# Fitting a minibinder to the mixed surface of SsgA

How does a small protein cover greasy side chains without stranding the charges beside them? That was the problem posed by this site on a Streptomyces SsgA family regulator of sporulation and cell division, where hydrophobic strands and helices lie among acidic loops.

The target sequence: MPQSHLSLQVTQWVTDELALALDCDFGYDSDDPLAVSLDFATDGTRSVRWVFARSLLAEGMTARTGEGDVALWPVHGEGGDPDAFQVLLGGARRALVEIDAGPVAEWLADTCALVPPGTELDGVDWDALVAELTE

The 85-residue starting binder: MREKIFRVVEPERLEVIMRVFRRFLAKRGAERDGRIEVEGFVEERDGREEAYIRIRYPEPPYAYYPFLLRVIARPLGIELEEVPQ

Predicted starting complex, target first:
Amino acid sequence: MPQSHLSLQVTQWVTDELALALDCDFGYDSDDPLAVSLDFATDGTRSVRWVFARSLLAEGMTARTGEGDVALWPVHGEGGDPDAFQVLLGGARRALVEIDAGPVAEWLADTCALVPPGTELDGVDWDALVAELTE
Amino acid sequence: MREKIFRVVEPERLEVIMRVFRRFLAKRGAERDGRIEVEGFVEERDGREEAYIRIRYPEPPYAYYPFLLRVIARPLGIELEEVPQ
């Protein structure tokens, strides 16, 4: 099934004074059309995977959004369009990650070409599915 | 582990939404891989049955699976109410 992939170096703010570069792989698979994945490289051969609604990521690139453990908001530059966006990832230790907006916006547009927003579940026959599962 | 709990407003709809939700989760291997745990349950309250769905997950991801549940509930015509934590 069609997929779209982006590899990008992002910035993790460890303290107000310390920023670390971090590799992130963005994944979209049309077999799982509501979701996007962000895989952050860690030491060695391991990565940390986060799964977001595609709509949550898209919204957070243009306006502050999120609740609970995840928040996203744009960071605007001098041109009026966002230069970047930030993601606050919750948990036992919070992580603040800053991501260039341009490459992600292009990748999101590619995913929208594969599966237009609002059509992700158009192929589901809900009545048939319910009948099958309740026999 | 973190959790999110939803009340199924019409308790008789619990079984169908749980089966549909698990069908979607199975496509991703989410329960098999230990990424989330999902439980449907019923409690009696003031002589009435109340039905709930509990989603438990390790940190992260939090945002997707409660979202997925809400998205599939809509075409099924099943009303959910988030229980405050």

All structures and binding effects here were computed, and none was measured. A script made each variant by mutating the best binder so far, the template, which was replaced only when a variant improved on it.

## K27T, A63G, P75A and L76V

In the binder's second helix, Pro75 and Leu76 rested on target Trp126, while Ala63 grazed target Leu56. Lys27, in the first helix, brushed target Asp31. Introducing these mutations was predicted to lower binding. Ala75 and Val76 still reached Trp126, but smaller side chains may have covered it less well.

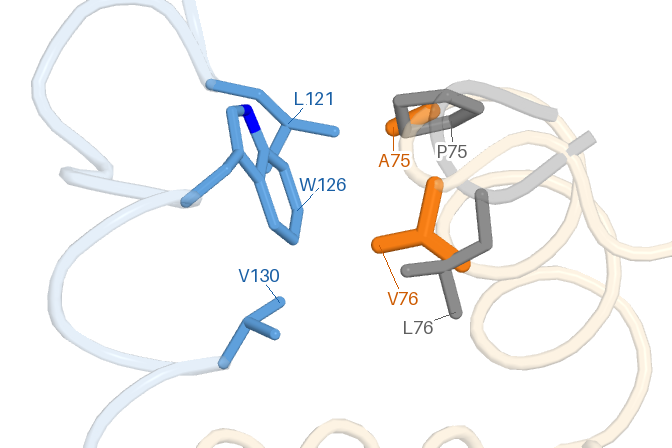
L76V and P75A near target Trp126, with old side chains in gray, new ones in orange and target residues in blue. The close-ups each come from a single predicted structure, whose polar contacts are dashed; some don't hold up in repeat predictions, and the text doesn't count them.

## E59I and P61H

In a binder loop, Glu59 lay against target Gly91 and hydrogen-bonded to the Ala92 backbone, and Pro61 touched target Trp50. The computed verdict was beneficial, making this the template. Ile59 met target Gly90, while His61 touched target Val48 and formed a backbone hydrogen bond with Val51. Replacing proline frees a backbone NH, and removing glutamate may suit the neighborhood of target Asp69, though neither effect was isolated.

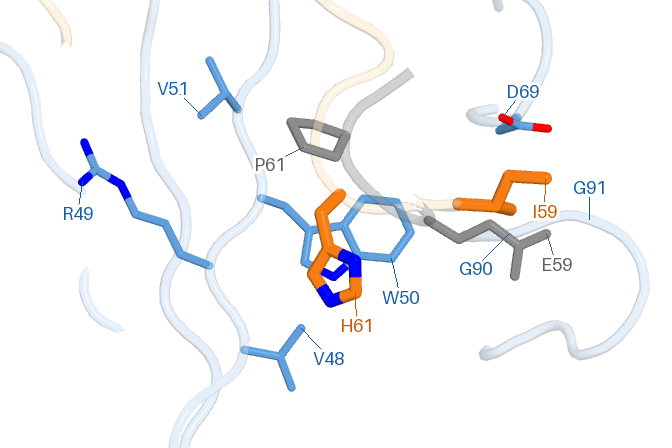
P61H and E59I beside target Val48, Val51 and Gly90.

## Y62S

Tyr62, at the start of the binder's second helix, leaned on target Val51. Predicted binding showed a gain over the template, and Ser62 was kept. It hydrogen-bonded to both the side chain and backbone of target Asp69, while binder Pro60 gained a backbone bond with Val51. The small residue probably let this segment settle closer.

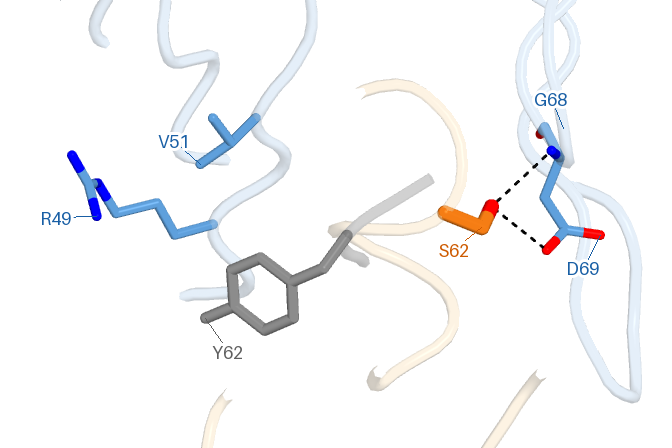
Y62S near target Val51 and Asp69.

## R2K

Arg2, on the binder's first strand, formed a salt bridge with target Asp69. Introducing lysine was expected to weaken binding. The bridge survived, so the contacts leave the loss unexplained, although arginine's broad guanidinium group may engage a carboxylate better.

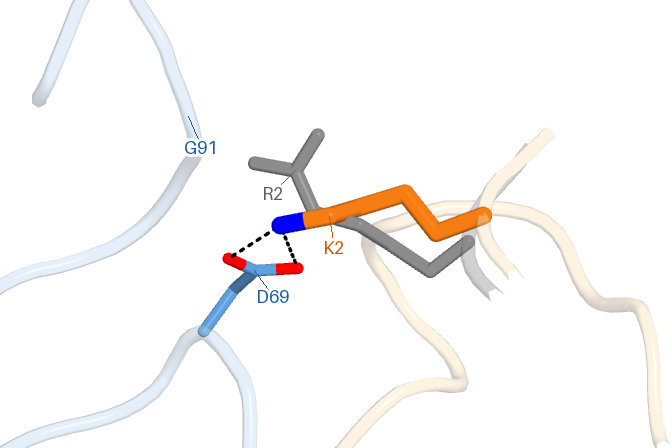
R2K beside target Asp69.

## K4R and Y64F

Binder Lys4 barely reached target Glu67, and Tyr64 sat in a hydrophobic patch of target Leu34, Ala35, Val51, Phe52 and Ala53. The pair was computed to be detrimental. Arg4 gained a salt bridge with Glu67 and Phe64 covered the same patch, leaving no evident cause.

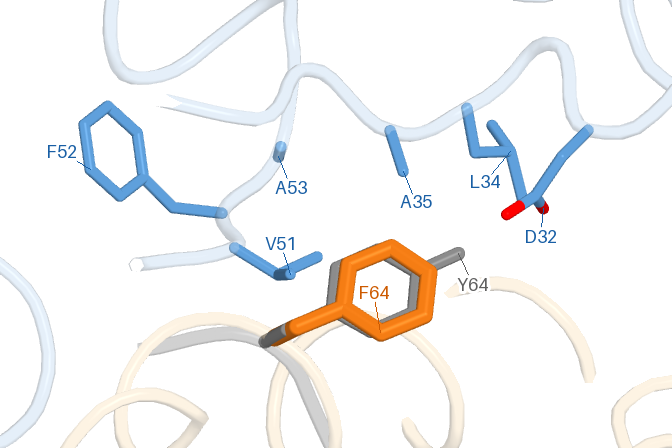
Y64F among target Leu34, Val51 and Phe52.

## R28G and P75D

Binder Arg28 formed a salt bridge with target Asp32, and Pro75 touched target Trp126. Modelled binding was about level with the template, which stayed. Gly28 lost the bridge and Asp75 still met Trp126, suggesting that this bridge was dispensable here.

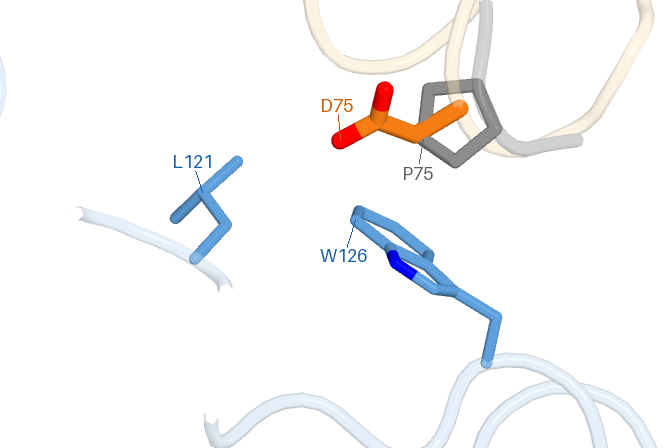
P75D beside target Leu121 and Trp126.

## R23M, R35K, L68N and R70F

Binder Arg23 lay on target Leu129 and Leu133 and paired with Glu132, while binder Arg70 paired with target Glu67. Binder Arg35 sat near target Arg49, and Leu68 skimmed target Leu34. These mutations were predicted to cut binding sharply. Met23 held only Leu129, and Phe70 had no steady partner. Losing both salt bridges plausibly hurt, as might placing polar Asn68 beside a leucine.

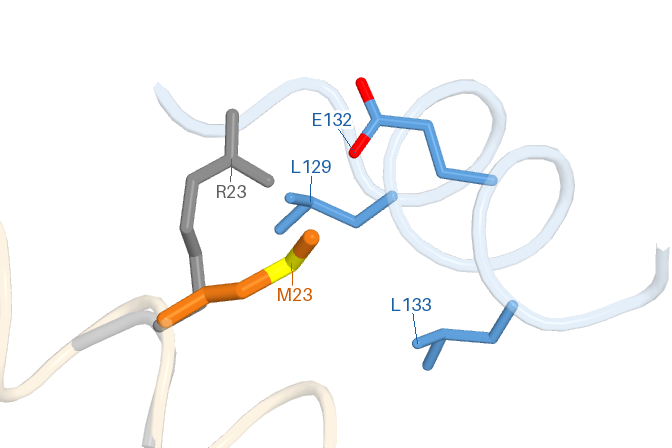
R23M near target Leu129, Glu132 and Leu133.

## P60W and S62Y

Binder Pro60 rested on target Trp50, and Ser62 hydrogen-bonded to target Asp69. The predicted effect was detrimental. Trp60 kept proline's contacts, but Tyr62 traded the Asp69 bonds for one to the target's Glu67 backbone, and binder Arg70 lost its salt bridge. As with Y62S, the result suggested that tyrosine crowded this spot.

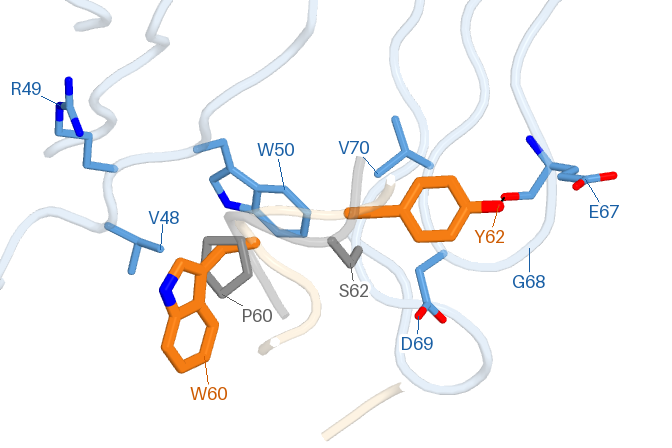
S62Y and P60W near target Trp50, Glu67 and Asp69.

## R2E, R28Y, F67I and R70Y

The binder's Arg2, Arg28 and Arg70 paired with target Asp69, Asp32 and Glu67 respectively, and its Phe67 covered target Leu34 and Ala53. The computed result was a large loss. All three bridges vanished, Ile67 let go of Leu34, and Glu2 put negative charge beside Asp69. Repulsion probably compounded the missing attractions.

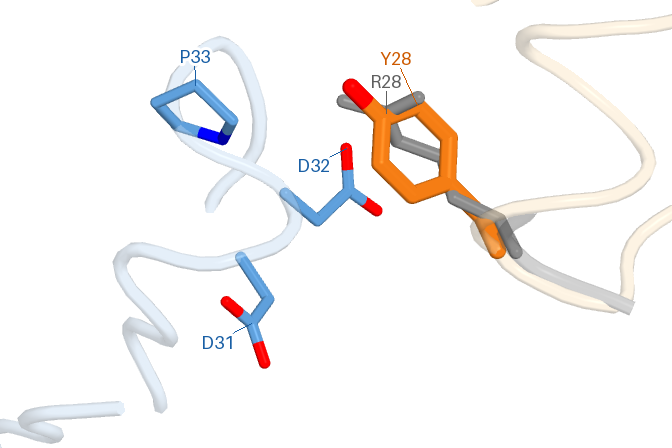
R28Y beside target Asp32 and Pro33.

## P60H and A63G

Binder Pro60 touched target Trp50, while Ala63 lay against target Glu67 and Val70. Introducing both mutations left predicted binding essentially intact, so neither was adopted. His60 preserved proline's contacts, and Gly63 exchanged packing for a backbone bond with target Ala53, perhaps an even trade.

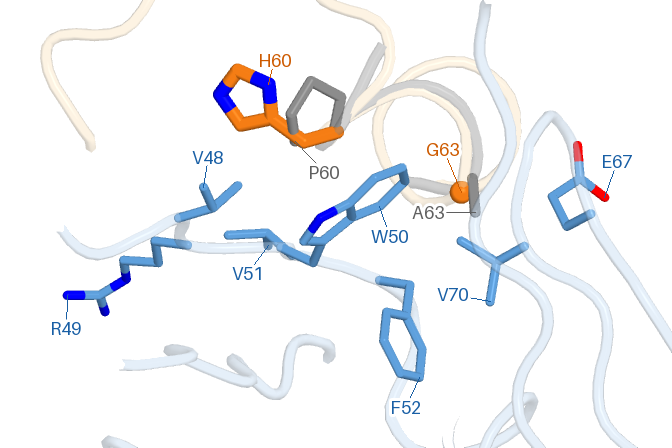
A63G and P60H near target Trp50, Glu67 and Val70.

## Y64H

Binder Tyr64 spanned the target's hydrophobic patch from Leu34 to Ala53. The modelled verdict was strongly detrimental. His64 retained only target Val51, suggesting that a smaller, more polar ring could not fill this greasy surface.

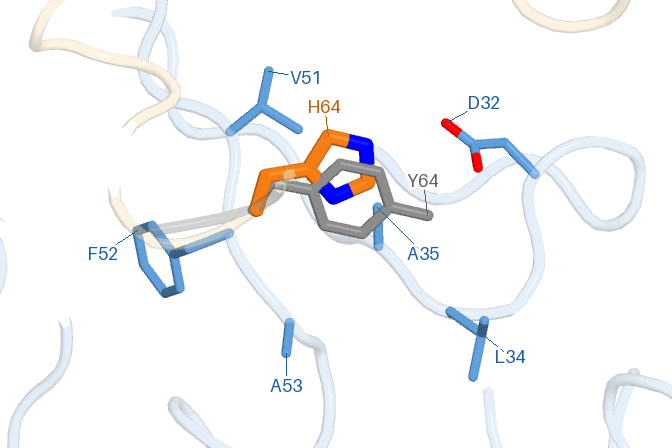
Y64H among target Leu34, Val51 and Phe52.

## K4R and P60T

Binder Lys4 grazed target Glu67, and Pro60 lay on target Trp50. The computed result was near parity, and the template stood. Arg4 again bridged to Glu67 without evident benefit, and Thr60 kept the backbone bond to target Val51, which needs no particular side chain.

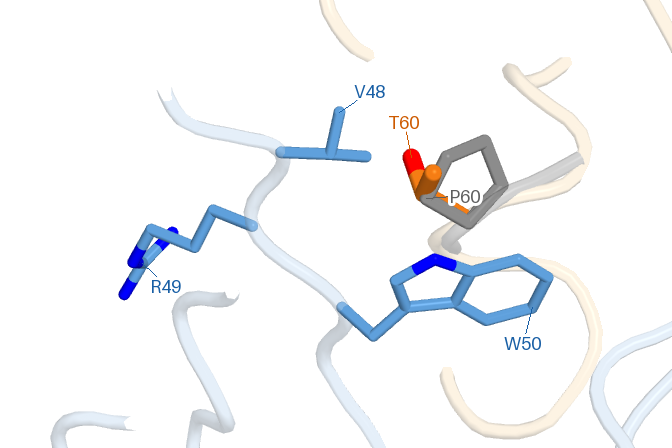
P60T beside target Val48, Arg49 and Trp50.

## P60Q, H61V, Y64F and P75Q

Binder Pro60 and His61 touched target Trp50 and Val51 respectively, Tyr64 filled the hydrophobic patch, and Pro75 met target Trp126. The mutations were predicted to raise binding, and all four entered the template. Gln60 stretched along target Val48, Arg49 and Trp50, while Gln75 hydrogen-bonded to Trp126 and reached target Leu121. Binder Asp33 also paired with Arg49. Since Val61 and Phe64 merely preserved contacts, the glutamines offered a plausible but untested explanation.

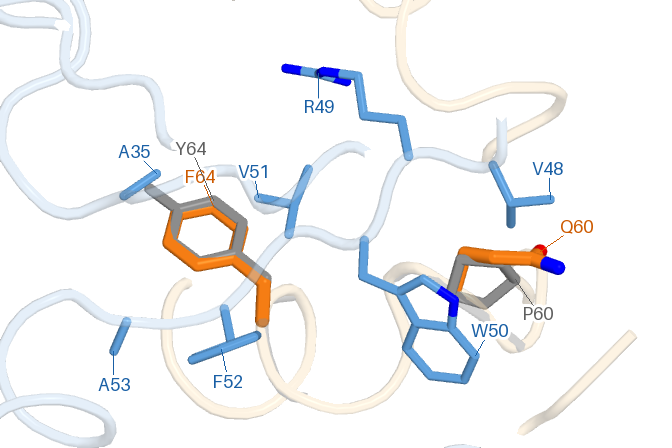
Y64F and P60Q along target residues Val48 to Ala53.

## R19Q, Q60Y, F64M and R70I

Binder Arg19 hydrogen-bonded to the target's Leu133 backbone, Gln60 lined the target strand, Phe64 occupied the patch, and Arg70 paired with target Glu67. The predicted verdict was detrimental. Gln19 lost the hydrogen bond, Tyr60 lost target Val48 and Arg49, Met64 lost target Ala53, and Ile70 lost the bridge. Any of these could have contributed.

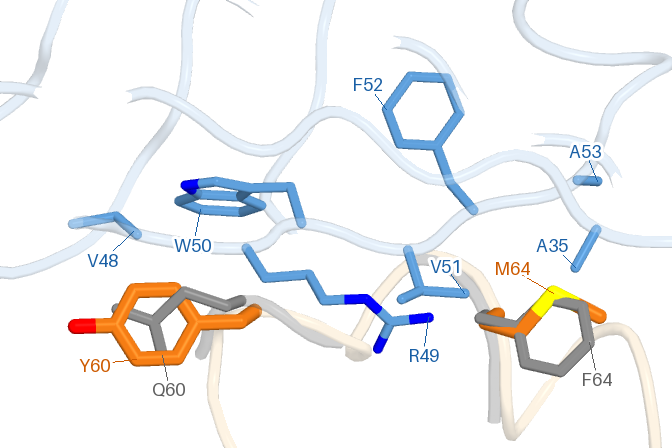
F64M and Q60Y near target Trp50, Phe52 and Ala53.

## D33E and F64T

Asp33, in a binder loop, paired with target Arg49, and Phe64 covered the hydrophobic patch. Modelled binding fell far below the template's. Glu33 found no steady partner, and Thr64 reached only target Val51 and Phe52. Echoing Y64H, a small polar residue probably left too much of the patch bare.

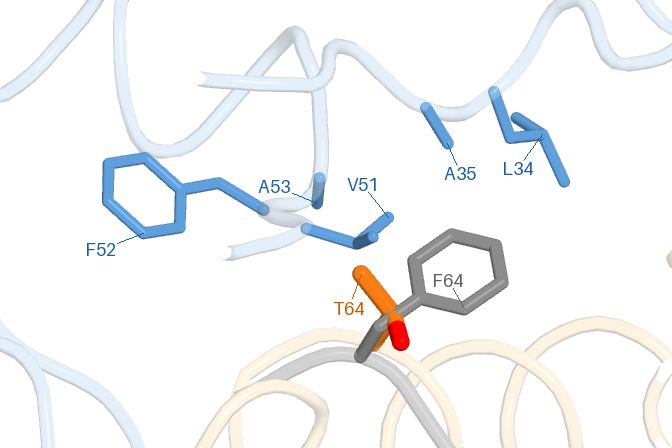
F64T among target Leu34, Val51 and Phe52.

## R2I, R19T, F24T and F64Y

Binder Arg2 paired with target Asp69, Arg19 bonded to target Leu133, Phe24 nestled against target Leu121, Val124 and Trp126, and Phe64 held the patch. These mutations were expected to reduce binding. Tyr64 kept its coverage, so likelier causes were the lost polar bonds at Ile2 and Thr19 and the failure of Thr24 to stay in touch with the target.

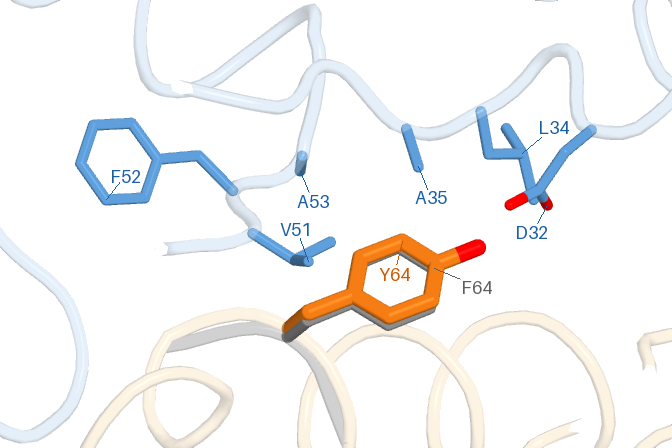
F64Y near target Asp32, Leu34 and Phe52.

## R2F, R32F, I59F and Q75E

The binder's Arg2 and Arg32 paired with target Asp69 and Asp32. Its Ile59 touched target Asp69, Gly90 and Gly91, and its Gln75 met target Leu121 and Trp126. The computed effect was detrimental. Both bridges disappeared, Phe59 shifted toward target Trp50, and Glu75 lost Leu121. Aromatic packing apparently did not repay the lost polar contacts.

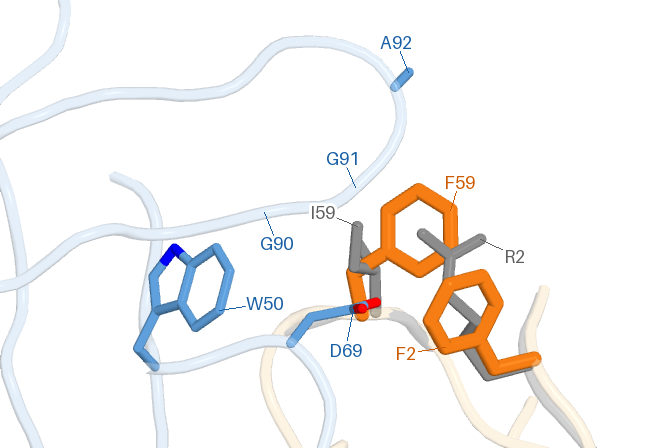
I59F and R2F near target Trp50, Asp69 and Gly91.

## R23G, D33Y, Q60V and L68A

Binder Arg23 and Asp33 paired with target Glu132 and Arg49, Gln60 followed the target strand, and Leu68 brushed target Leu34. The predicted result was a loss against the template. Tyr33 found target Asp32 and Val51, but both bridges went, and Val60 no longer reached Val48 or Arg49. Gly23 may also have loosened the first helix, since binder Phe24 left target Trp126.

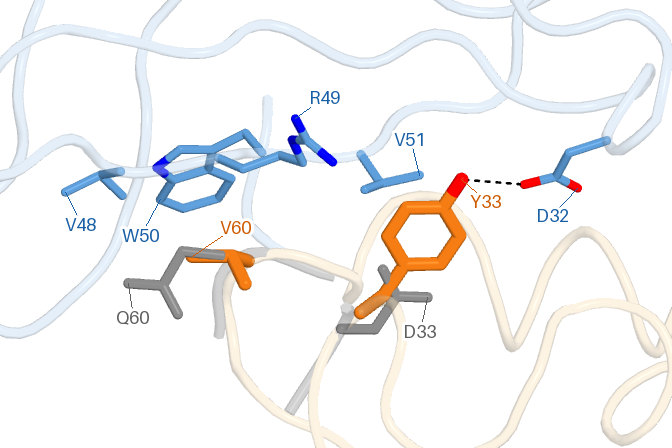
Q60V and D33Y near target Asp32, Arg49 and Trp50.

## What this target wants

The best design carried E59I, P60Q, H61V, Y62S, Y64F and P75Q, and was predicted to bind far better than the start, with a confidently modelled interface.

Its sequence: MREKIFRVVEPERLEVIMRVFRRFLAKRGAERDGRIEVEGFVEERDGREEAYIRIRYPIQVSAFYPFLLRVIARQLGIELEEVPQ

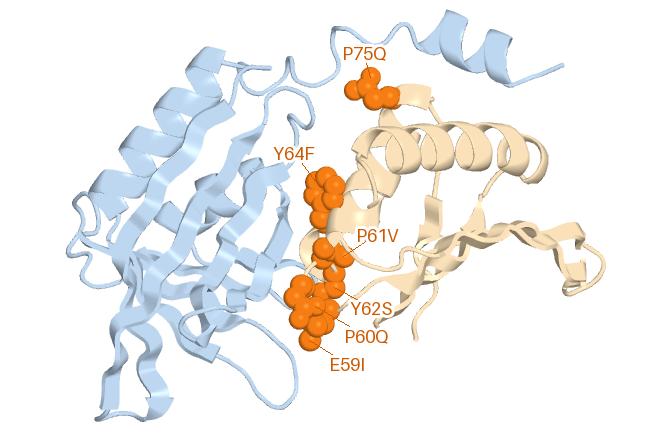
The final complex, with the target in pale blue, the binder in pale orange and mutated side chains as orange spheres.

The predictions favored a large aromatic, phenylalanine or tyrosine, at binder position 64 to cover the target patch around Val51, with Phe67 alongside. They also favored serine at 62 and arginine at 2, both engaging target Asp69. Position 60 tolerated several side chains while its backbone bonded to target Val51.

Evidence from combined mutations supported Ile59, Gln60 and Val61 in the binder loop, with Phe24, Gln75 and Leu76 around target Trp126. It likewise favored keeping binder Arg23 and Arg70 opposite target Glu132 and Glu67, and Asp33 opposite target Arg49.

The predictions argued against small polar residues at binder position 64, tyrosine at 62, negative charge facing target Asp69, and stripping away several salt bridges at once.